# Side-chain replacements in a minibinder against a bacterial DUF58 protein

The target is a bacterial DUF58 domain-containing protein.

Target sequence: MNRTTGVNPSTGTAASATLPELFDTEFLEAAQRLRLVARRVAPRGRFAEQRSKSKGSGLEFQDYRPYTHGDDMRAIDWTVYRRLGRVFVRLFEEHEDLPLYLLPDISRSLWIESPPRVIAGLQAALALAAVSLGAHDSVGVFPFAEDLSILQRPTSGKGRLATLAARMQTLQPGGATNLRTSLKRFGGMRLRPGLVVIVSDFFDEGGLEAITESIRGVRHKLLFVQLVRATDRDPKALVGDLRLVDCETSDAQDVSISPAVMQRYQAAYDRFSEGLAALARSRQAGLLALDVESDVVPQIASLFENGRREV

Starting binder: MREINLSPERTEVFAPILSRMVMLLRHLLASSGDSDDDSAQIEEEINKLESALEFLRSLIDRRRRRRRRR

Predicted structure:
């Protein structure tokens, strides 16, 4: 297992030193257990536990149950009837998968802080992938920054989680965030309806208005995973009268963050947070504010344990 | 007044914080229907924060140019 703080100005290879720490065995085991938690809170309809991957093609027998009035007579298993003397029906497993499309923000700003937000973002994406792959759903991964790329085309299969983790470990910092361009490119792929998960801090220069416009054409279900840090709302390091000094040139710049400015900032931050939540509600989208300084898997698990967080 | 020597690490921590502050304060000001002097005072404070942000970004850019192609 590599060190937890592989990023070092003297190494010049921060990406390689960071990635092994993201996806160690303990994390992968926790992500796999997340699937068990998700199953316990699935809808209590009997066929939630017998869910099929697709409808109409690829039907599989899930189980048998006694015939009841109103069942399709063509589903009766006459071989079982001849053997057991009771009428049973085959339960068709509906194999309509719900594709998961993970869009992790890899823009440069997410790599700078300590710890970098991108670490929690990729961990969140992988944890969600573990849930969907365990449910036989396909998972695609489309990292974005100035534009969107394909890290993994939508693929299913139990052994894919480790492969996806290895691919995510190769990711490098992108440029500036451009959600509009990235979602336009994603829409051009014309993928079948699924769940799009945008993993980002959502600090766009155009604010909530730009975010709203960017998602307007998205025809998929949405989940926002907002990467937050406690100091986002209350950046104590900058309170007061400061003289910022360039240690190489001795140039200086004064900045003053009074209590009044901080209070206004906190109100603006709260308005942004409430606005993002309102946007998610208006789209019938889920929203998780993921604390990048806390363990990721328990926070992802909360999506499945509380009934009002839509996945 | 506190003096803060801008190590590479501190500069990269402070710049994102100031950027978020400027961005959200500008959006608050633009969306507010305020009709009084508070808007002018808030804008002056934003301009001061933005000057500090520009100072940090210039420093980051110079340091990155020196490290290119190691």
């Amino acid at each position: 297992m590599n060190r937890t703080t592989g990023v070092n100005p003297s190494t010049g290879t921060a990406a390689s030193a960071t990635l092994p720490e993201l996806f160690d065995t303990e994390f992968l085991e926790a992500a796999q257990r997340l699937r068990l938690v998700a199953r316990r809170v699935a809808p209590r309809g009997r066929f939630a536990e017998q869910r099929s991957k697709s409808k109409g093609s690829g039907l599989e027998f899930q189980d048998y149950r006694p015939y009841t009035h109103g069942d399709d007579m063509r589903a009766i298993d006459w071989t079982v009837y001849r053997r057991l003397g009771r009428v049973f029906v085959r339960l068709f497993e509906e194999h309509e998968d719900l594709p998961l499309y993970l869009l992790p923000d890899i823009s440069r700003s997410l790599w700078i802080e300590s710890p970098p937000r991108v670490i929690a973002g990729l961990q969140a994406a992988l944890a969600l992938a573990a849930v969907s792959l365990g449910a036989h759903d396909s998972v695609g991964v489309f990292p974005f920054a100035e534009d969107l790329s394909i890290l993994q085309r939508p693929t299913s299969g139990k052994g894919r989680l480790a492969t996806l983790a290895a691919r995510m470990q190769t990711l490098q910092p992108g440029g500036a965030t451009n959600l509009r361009t990235s979602l336009k490119r994603f829409g051009g792929m014309r993928l079948r309806p699924g769940l799009v998960v945008i993993v980002s801090d959502f600090f766009d220069e155009g604010g909530l208005e730009a975010i709203t416009e960017s998602i307007r054409g998205v025809r998929h279900k949405l989940l926002f995973v907002q990467l937050v840090r406690a100091t986002d709302r209350d950046p104590k390091a900058l309170v007061g009268d400061l003289r910022l000094v360039d240690c190489e040139t001795s140039d200086a710049q004064d900045v003053s963050i009074s209590p009044a400015v901080m209070q206004r900032y906190q109100a603006a931050y709260d308005r942004f947070s409430e606005g993002l939540a309102a946007l998610a509600r208006s789209r019938q989208a889920g929203l998780l504010a993921l604390d990048v300084e806390s363990d990721v898997v328990p926070q992802i698990a909360s999506l499945f344990e509380n009934g009002r967080r839509e996945v | 007044m506190r003096e803060i020597n801008l190590s590479p690490e501190r500069t990269e921590v402070f710049a994102p914080i100031l950027s978020r502050m400027v961005m959200l304060l500008r959006h608050l000001l633009a969306s507010s229907g305020d009709s009084d002097d508070d808007s002018a005072q808030i804008e002056e404070e934003i301009n001061k924060l933005e000057s500090a942000l520009e100072f940090l970004r210039s420093l980051i850019d110079r340091r990155r140019r020196r490290r290119r192609r190691r």

All structures and effects on binding are computed predictions rather than measurements.

## Design 1

The mutant carrying E9Q, P16L and F55Y is predicted to be affinity-enhancing relative to the starting binder. In the binder's first helix, Q9 gains a hydrogen bond to the backbone of target I112, and L16 extends proline's contact with that residue to E113. In the second helix, Y55 packs against fewer residues than phenylalanine but hydrogen-bonds to the backbone of target D251, presumably through its added hydroxyl. The contributions cannot be separated, and all three replacements enter the baseline, the best design so far.

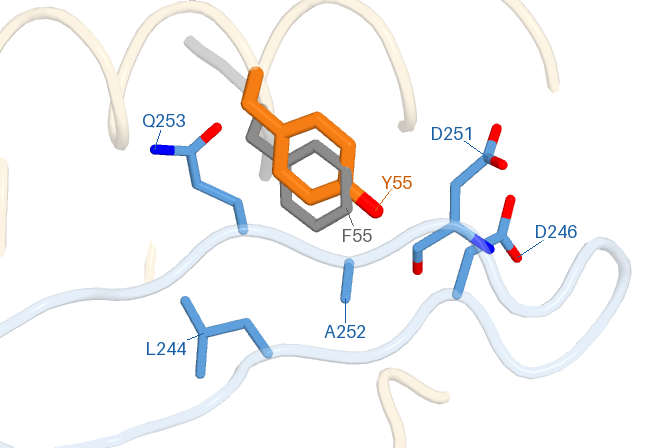
F55Y beside target L244, D251 and Q253, with the old side chain gray, the new one orange and target residues blue. The close-ups each come from a single predicted structure, whose polar contacts are dashed; the text counts only contacts that most of the models share.

## Design 2

Relative to the baseline, E3R, I17T and L59V do not appreciably alter the predicted association. On the binder's strand, position 3 shifts from target R243 to V245, possibly because like charges repel. The smaller T17 still meets target P235 and L238, and V59 still reaches target D246. The baseline stands.

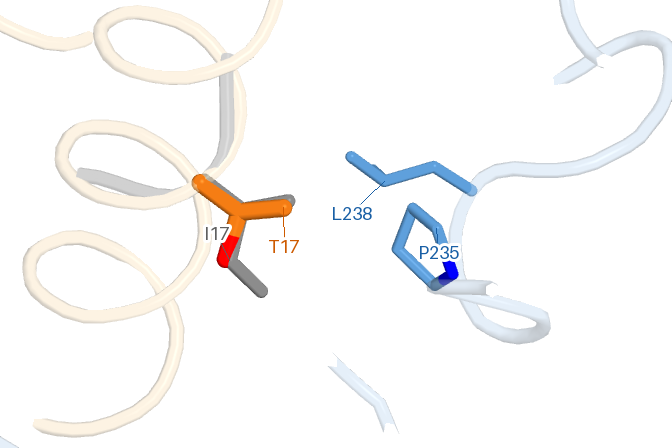
I17T beside target P235 and L238.

## Design 3

For F14M, I17L and E45Q, the predicted binding verdict is neutral. Binder positions 14 and 17 lose target L244 and P235, respectively, but both retain hydrophobic contact with L238. Binder Q45 stays against target V261 without glutamate's hydrogen bond to S258. The lost contacts appear dispensable or offset by gains elsewhere, and nothing is carried forward.

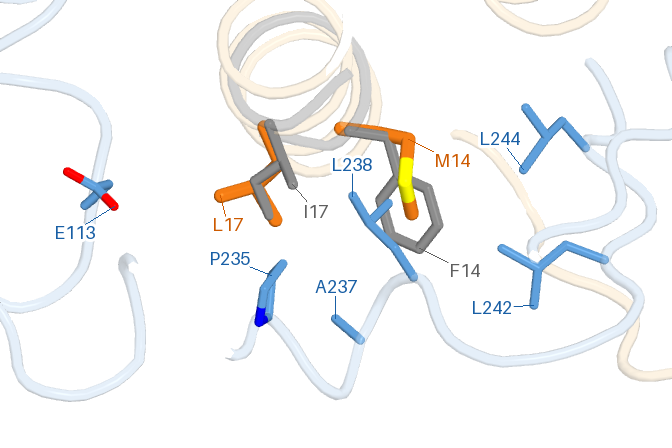
F14M and I17L near target P235, L238 and L244.

## Design 4

Compared with the baseline, the binder carrying V13P, L24K and H27F shows a large loss of predicted affinity and is discarded. Binder L24 normally rests against target Y265, Y269 and F272. Lysine keeps only Y265 of these and, despite reaching target F203 and pairing with D232, brings its charge near R117. Binder F27 packs on the target but cannot make histidine's hydrogen bonds to the E205 and G207 backbone. Binder P13 loses target I112 and may distort the first helix. Any of the three could contribute.

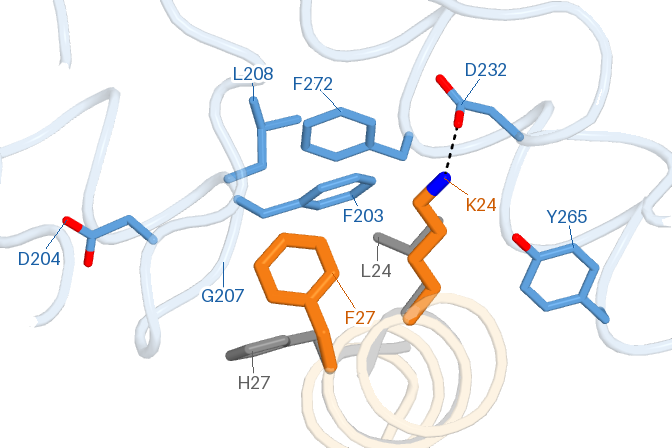
L24K and H27F near target F203, G207, D232 and F272, with the old binder overlaid on the new pose.

## Design 5

The N5T, L28M and S31T mutant is classed as affinity-neutral in the prediction. Binder T5 picks up target C247, and the longer M28 reaches target R264 as well as A268. Binder T31 preserves serine's hydroxyl and its hydrogen bond to target R271. The extra packing brings no evident benefit, so the baseline remains.

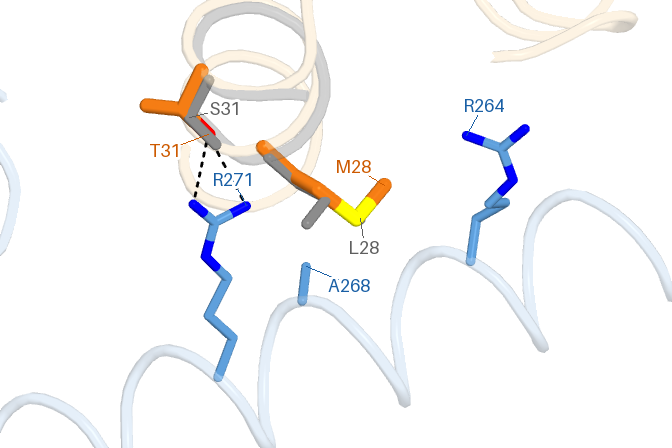
L28M and S31T beside target R264, A268 and R271.

## Design 6

Relative to the baseline, M1P, F14L and H27Q leave the modelled association about the same and are not retained. Binder P1 keeps target D241 but gives up L242, R243 and D254, while L14 preserves phenylalanine's hydrophobic contacts. Binder Q27 only grazes the target's D204–G207 loop, which suggests that histidine's hydrogen bonds there are not essential.

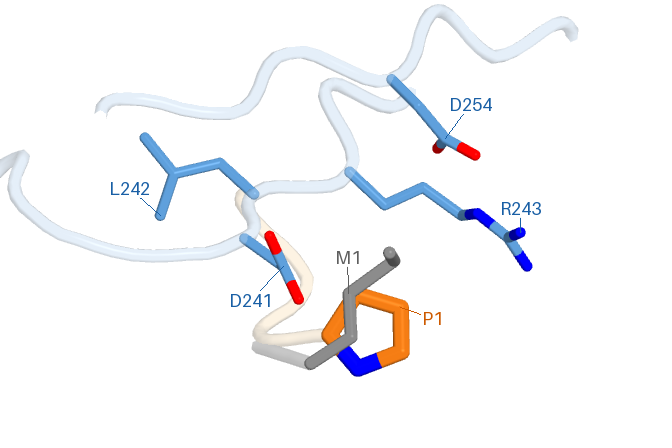
M1P beside target D241, L242, R243 and D254.

## Design 7

For E12Q, I17L and L59I, the computed verdict on binding is neutral. Removing the charge at binder position 12 breaks a salt bridge with target R108, L17 again loses target P235, and I59 stays against target D246. New hydrogen bonds from binder Y55 to the target backbone may compensate. The baseline is unchanged.

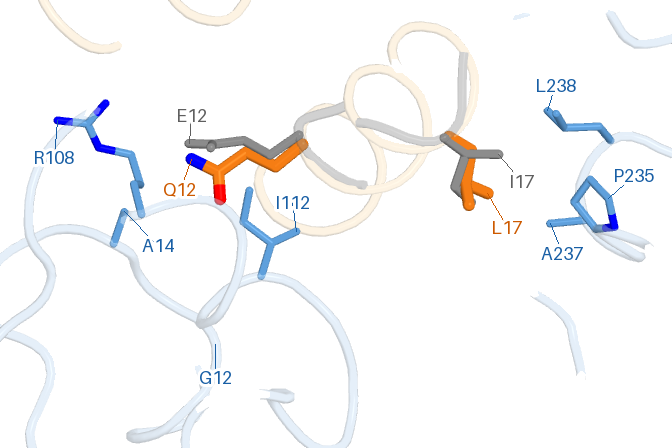
I17L and E12Q near target R108, I112, P235 and L238.

## Design 8

Compared with the baseline, the binder carrying R20E, L24G and S31L loses predicted affinity and is set aside. Charge reversal at binder position 20 removes the salt bridge to target D232 and puts a carboxylate in an acidic neighborhood. Binder G24 has no side chain to fill the target's aromatic patch and may loosen the helix. Binder L31 touches target R271 but cannot form serine's hydrogen bond. As in design 4, L24 is lost, although neither design isolates its role.

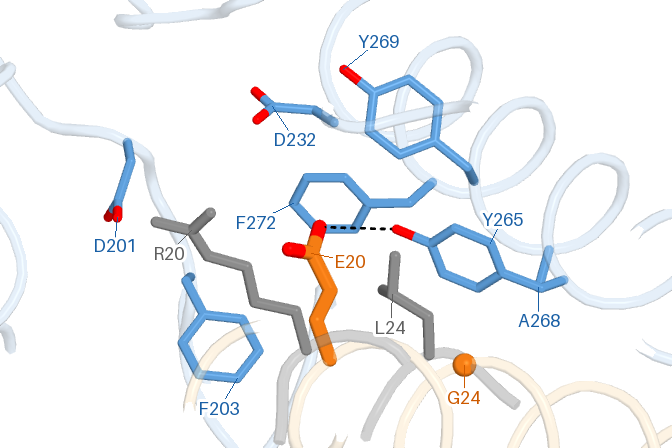
R20E and L24G near target D201, D232, Y265, Y269 and F272.

## Design 9

The mutant with Q9Y, I42Q and E45L is predicted to be affinity-neutral and is not adopted. The hydrogen bond from binder position 9 moves along the target backbone from I112 to S114. Binder Q42 keeps target R264 but leaves A260 and V261, while L45 holds V261 without bonding to S258. These binder positions seem to accept varied chemistry.

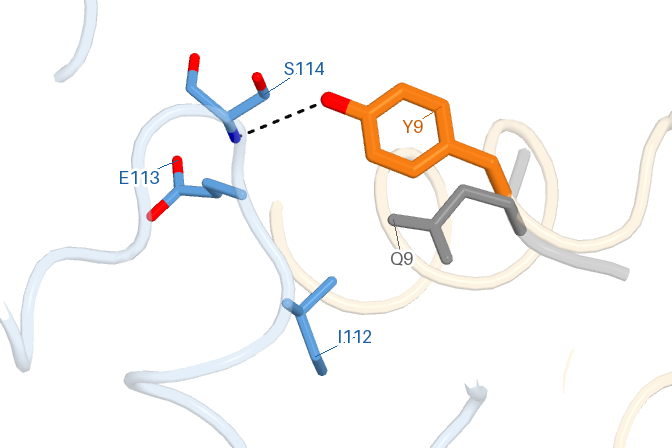
Q9Y beside target I112, E113 and S114.

## Design 10

Relative to the baseline, L25T, I42V and L59V make little difference to the predicted association. All three shorten binder side chains: T25 largely withdraws from target R264 and Y265, V42 loses target V261, and V59 keeps target D246. A new hydrogen bond from binder S39 to target R264 may offset the thinner packing. The baseline holds.

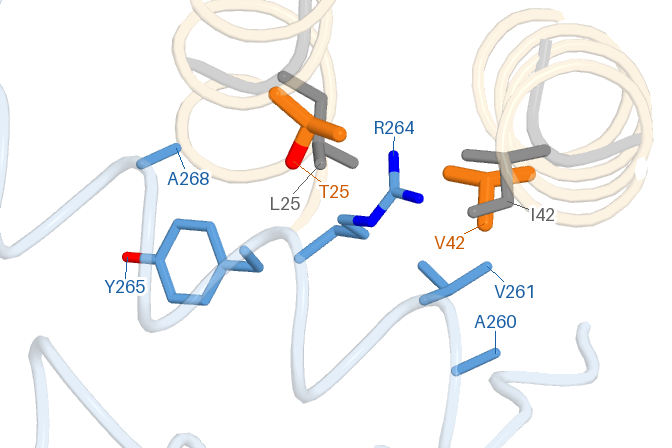
I42V and L25T near target A260, V261, R264 and Y265.

## Design 11

For F14V, E45D and K48L, the predicted binding verdict is favorable. Binder K48 has no stable target partner, whereas leucine makes hydrophobic contact with target V255. Binder D45 trades a hydrogen bond to target S258 for a salt bridge with R264, keeping V261. The smaller V14 loses target L244 and only skims L238. Gains on the second helix plausibly outweigh that loss, though no replacement is tested alone. All three join the baseline.

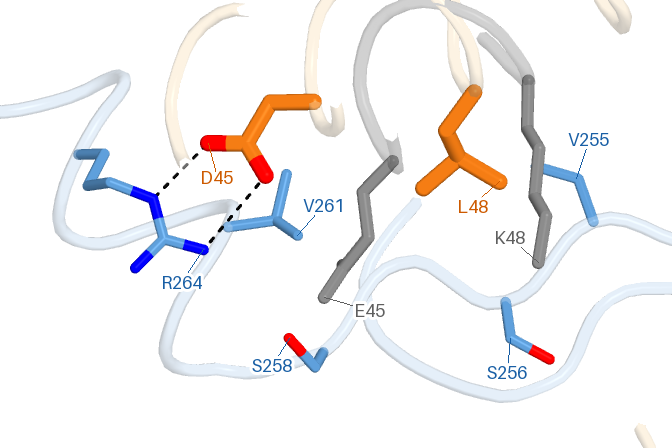
E45D and K48L beside target V255, S258, V261 and R264.

## Design 12

Compared with the new baseline, the binder carrying E3R, L25T and A52V shows essentially no change in predicted affinity. Binder R3 again leaves target R243, and T25 draws back from target R264 and Y265. Binder V52 retains target V255 while L48 loses it, so the larger valine may compete for the same surface. None is kept.

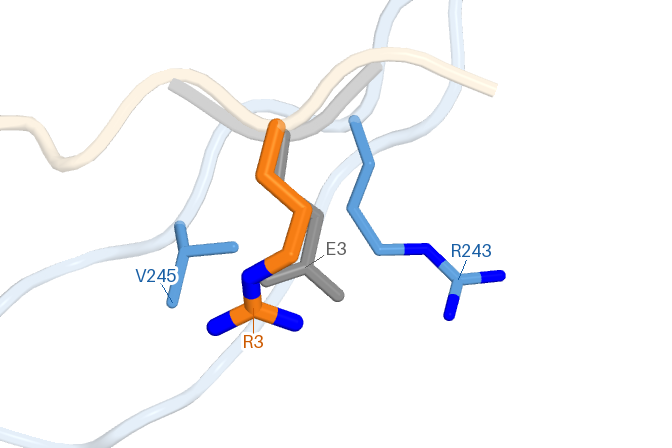
E3R beside target R243 and V245.

## Design 13

The L25T, S31A and L59V mutant is computed to be affinity-neutral, leaving the baseline in place. Binder T25 again sheds packing, and V59 maintains contact with target D246. Binder A31 touches target R271 without a hydrogen bond. That bond thus appears dispensable, which points toward positions 20 and 24 in design 8, although leucine's bulk at 31 could also matter.

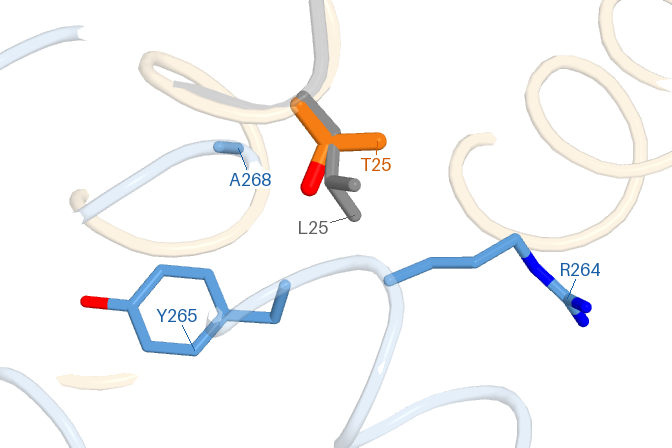
L25T beside target R264, Y265 and A268.

## Design 14

Relative to the baseline, M1P, H27Q and D61A do not noticeably shift the modelled association and are not carried forward. Binder P1 loses target L242 but keeps D241 and R243. Binder Q27 hydrogen-bonds to the target backbone at D204 instead of E205 and G207, apparently an adequate polar substitute. Binder position 61 has no lasting target contact in either form.

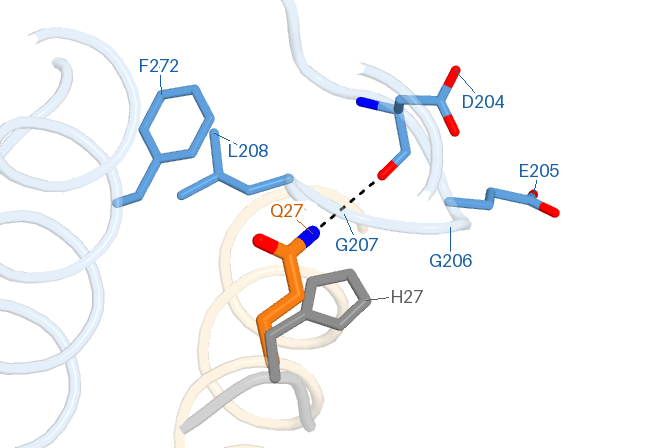
H27Q beside target D204, E205, G206 and G207.

## Design 15

For Q9E, M23G and R62E, the expected effect on binding is neutral, and the baseline stays. Binder E9 loses glutamine's hydrogen bond, which in this baseline goes to target S114. Binder G23 gives up target F203, D204 and E205, and E62 loses marginal contact with target D246 and D251. The contacts do not explain why these losses cost so little.

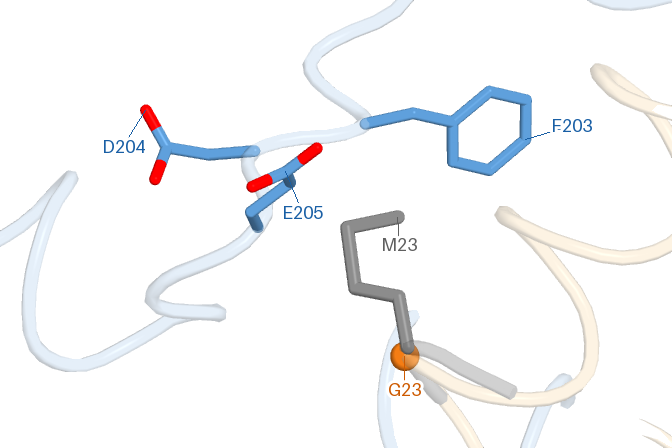
M23G beside target F203, D204 and E205.

## What the target favors in a binder

The best predicted binder is design 11, which combines E9Q, F14V, P16L, E45D, K48L and F55Y and has a confidently modelled interface.

Final sequence: MREINLSPQRTEVVALILSRMVMLLRHLLASSGDSDDDSAQIEEDINLLESALEYLRSLIDRRRRRRRRR

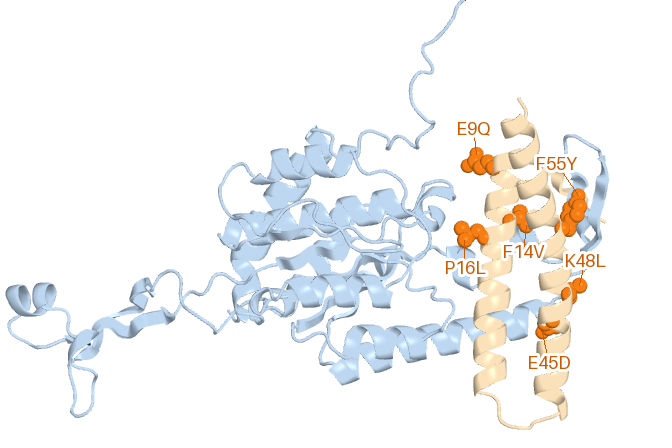
The final complex, with the target pale blue, the binder pale orange and side chains that differ from the start as orange spheres.

In the model, binder R2, I4 and L6 pair backbone to backbone with the target strand at D241–V245, which may explain why side chains at positions 1, 3 and 5 can vary. On the binder's first helix, the predictions favor a positive R20 facing target E113, D201 and D232, and a hydrophobic L24 against target Y265, Y269 and F272.

They also favor two sets of binder residues, each supported only as a group. One combines hydrogen-bonding Q9 and Y55 with nonpolar L16 on target I112. The other combines acidic D45 near target R264 and hydrophobic L48 on target V255 with the smaller V14. Binder positions 17, 25, 42 and 59 tolerate the alternatives tried.

The predictions argue against combinations that put a charge or glycine at binder position 24 or reverse the charge at 20. Proline at 13, phenylalanine at 27 and leucine at 31 also warrant caution, since each appears only in a design predicted to bind more weakly.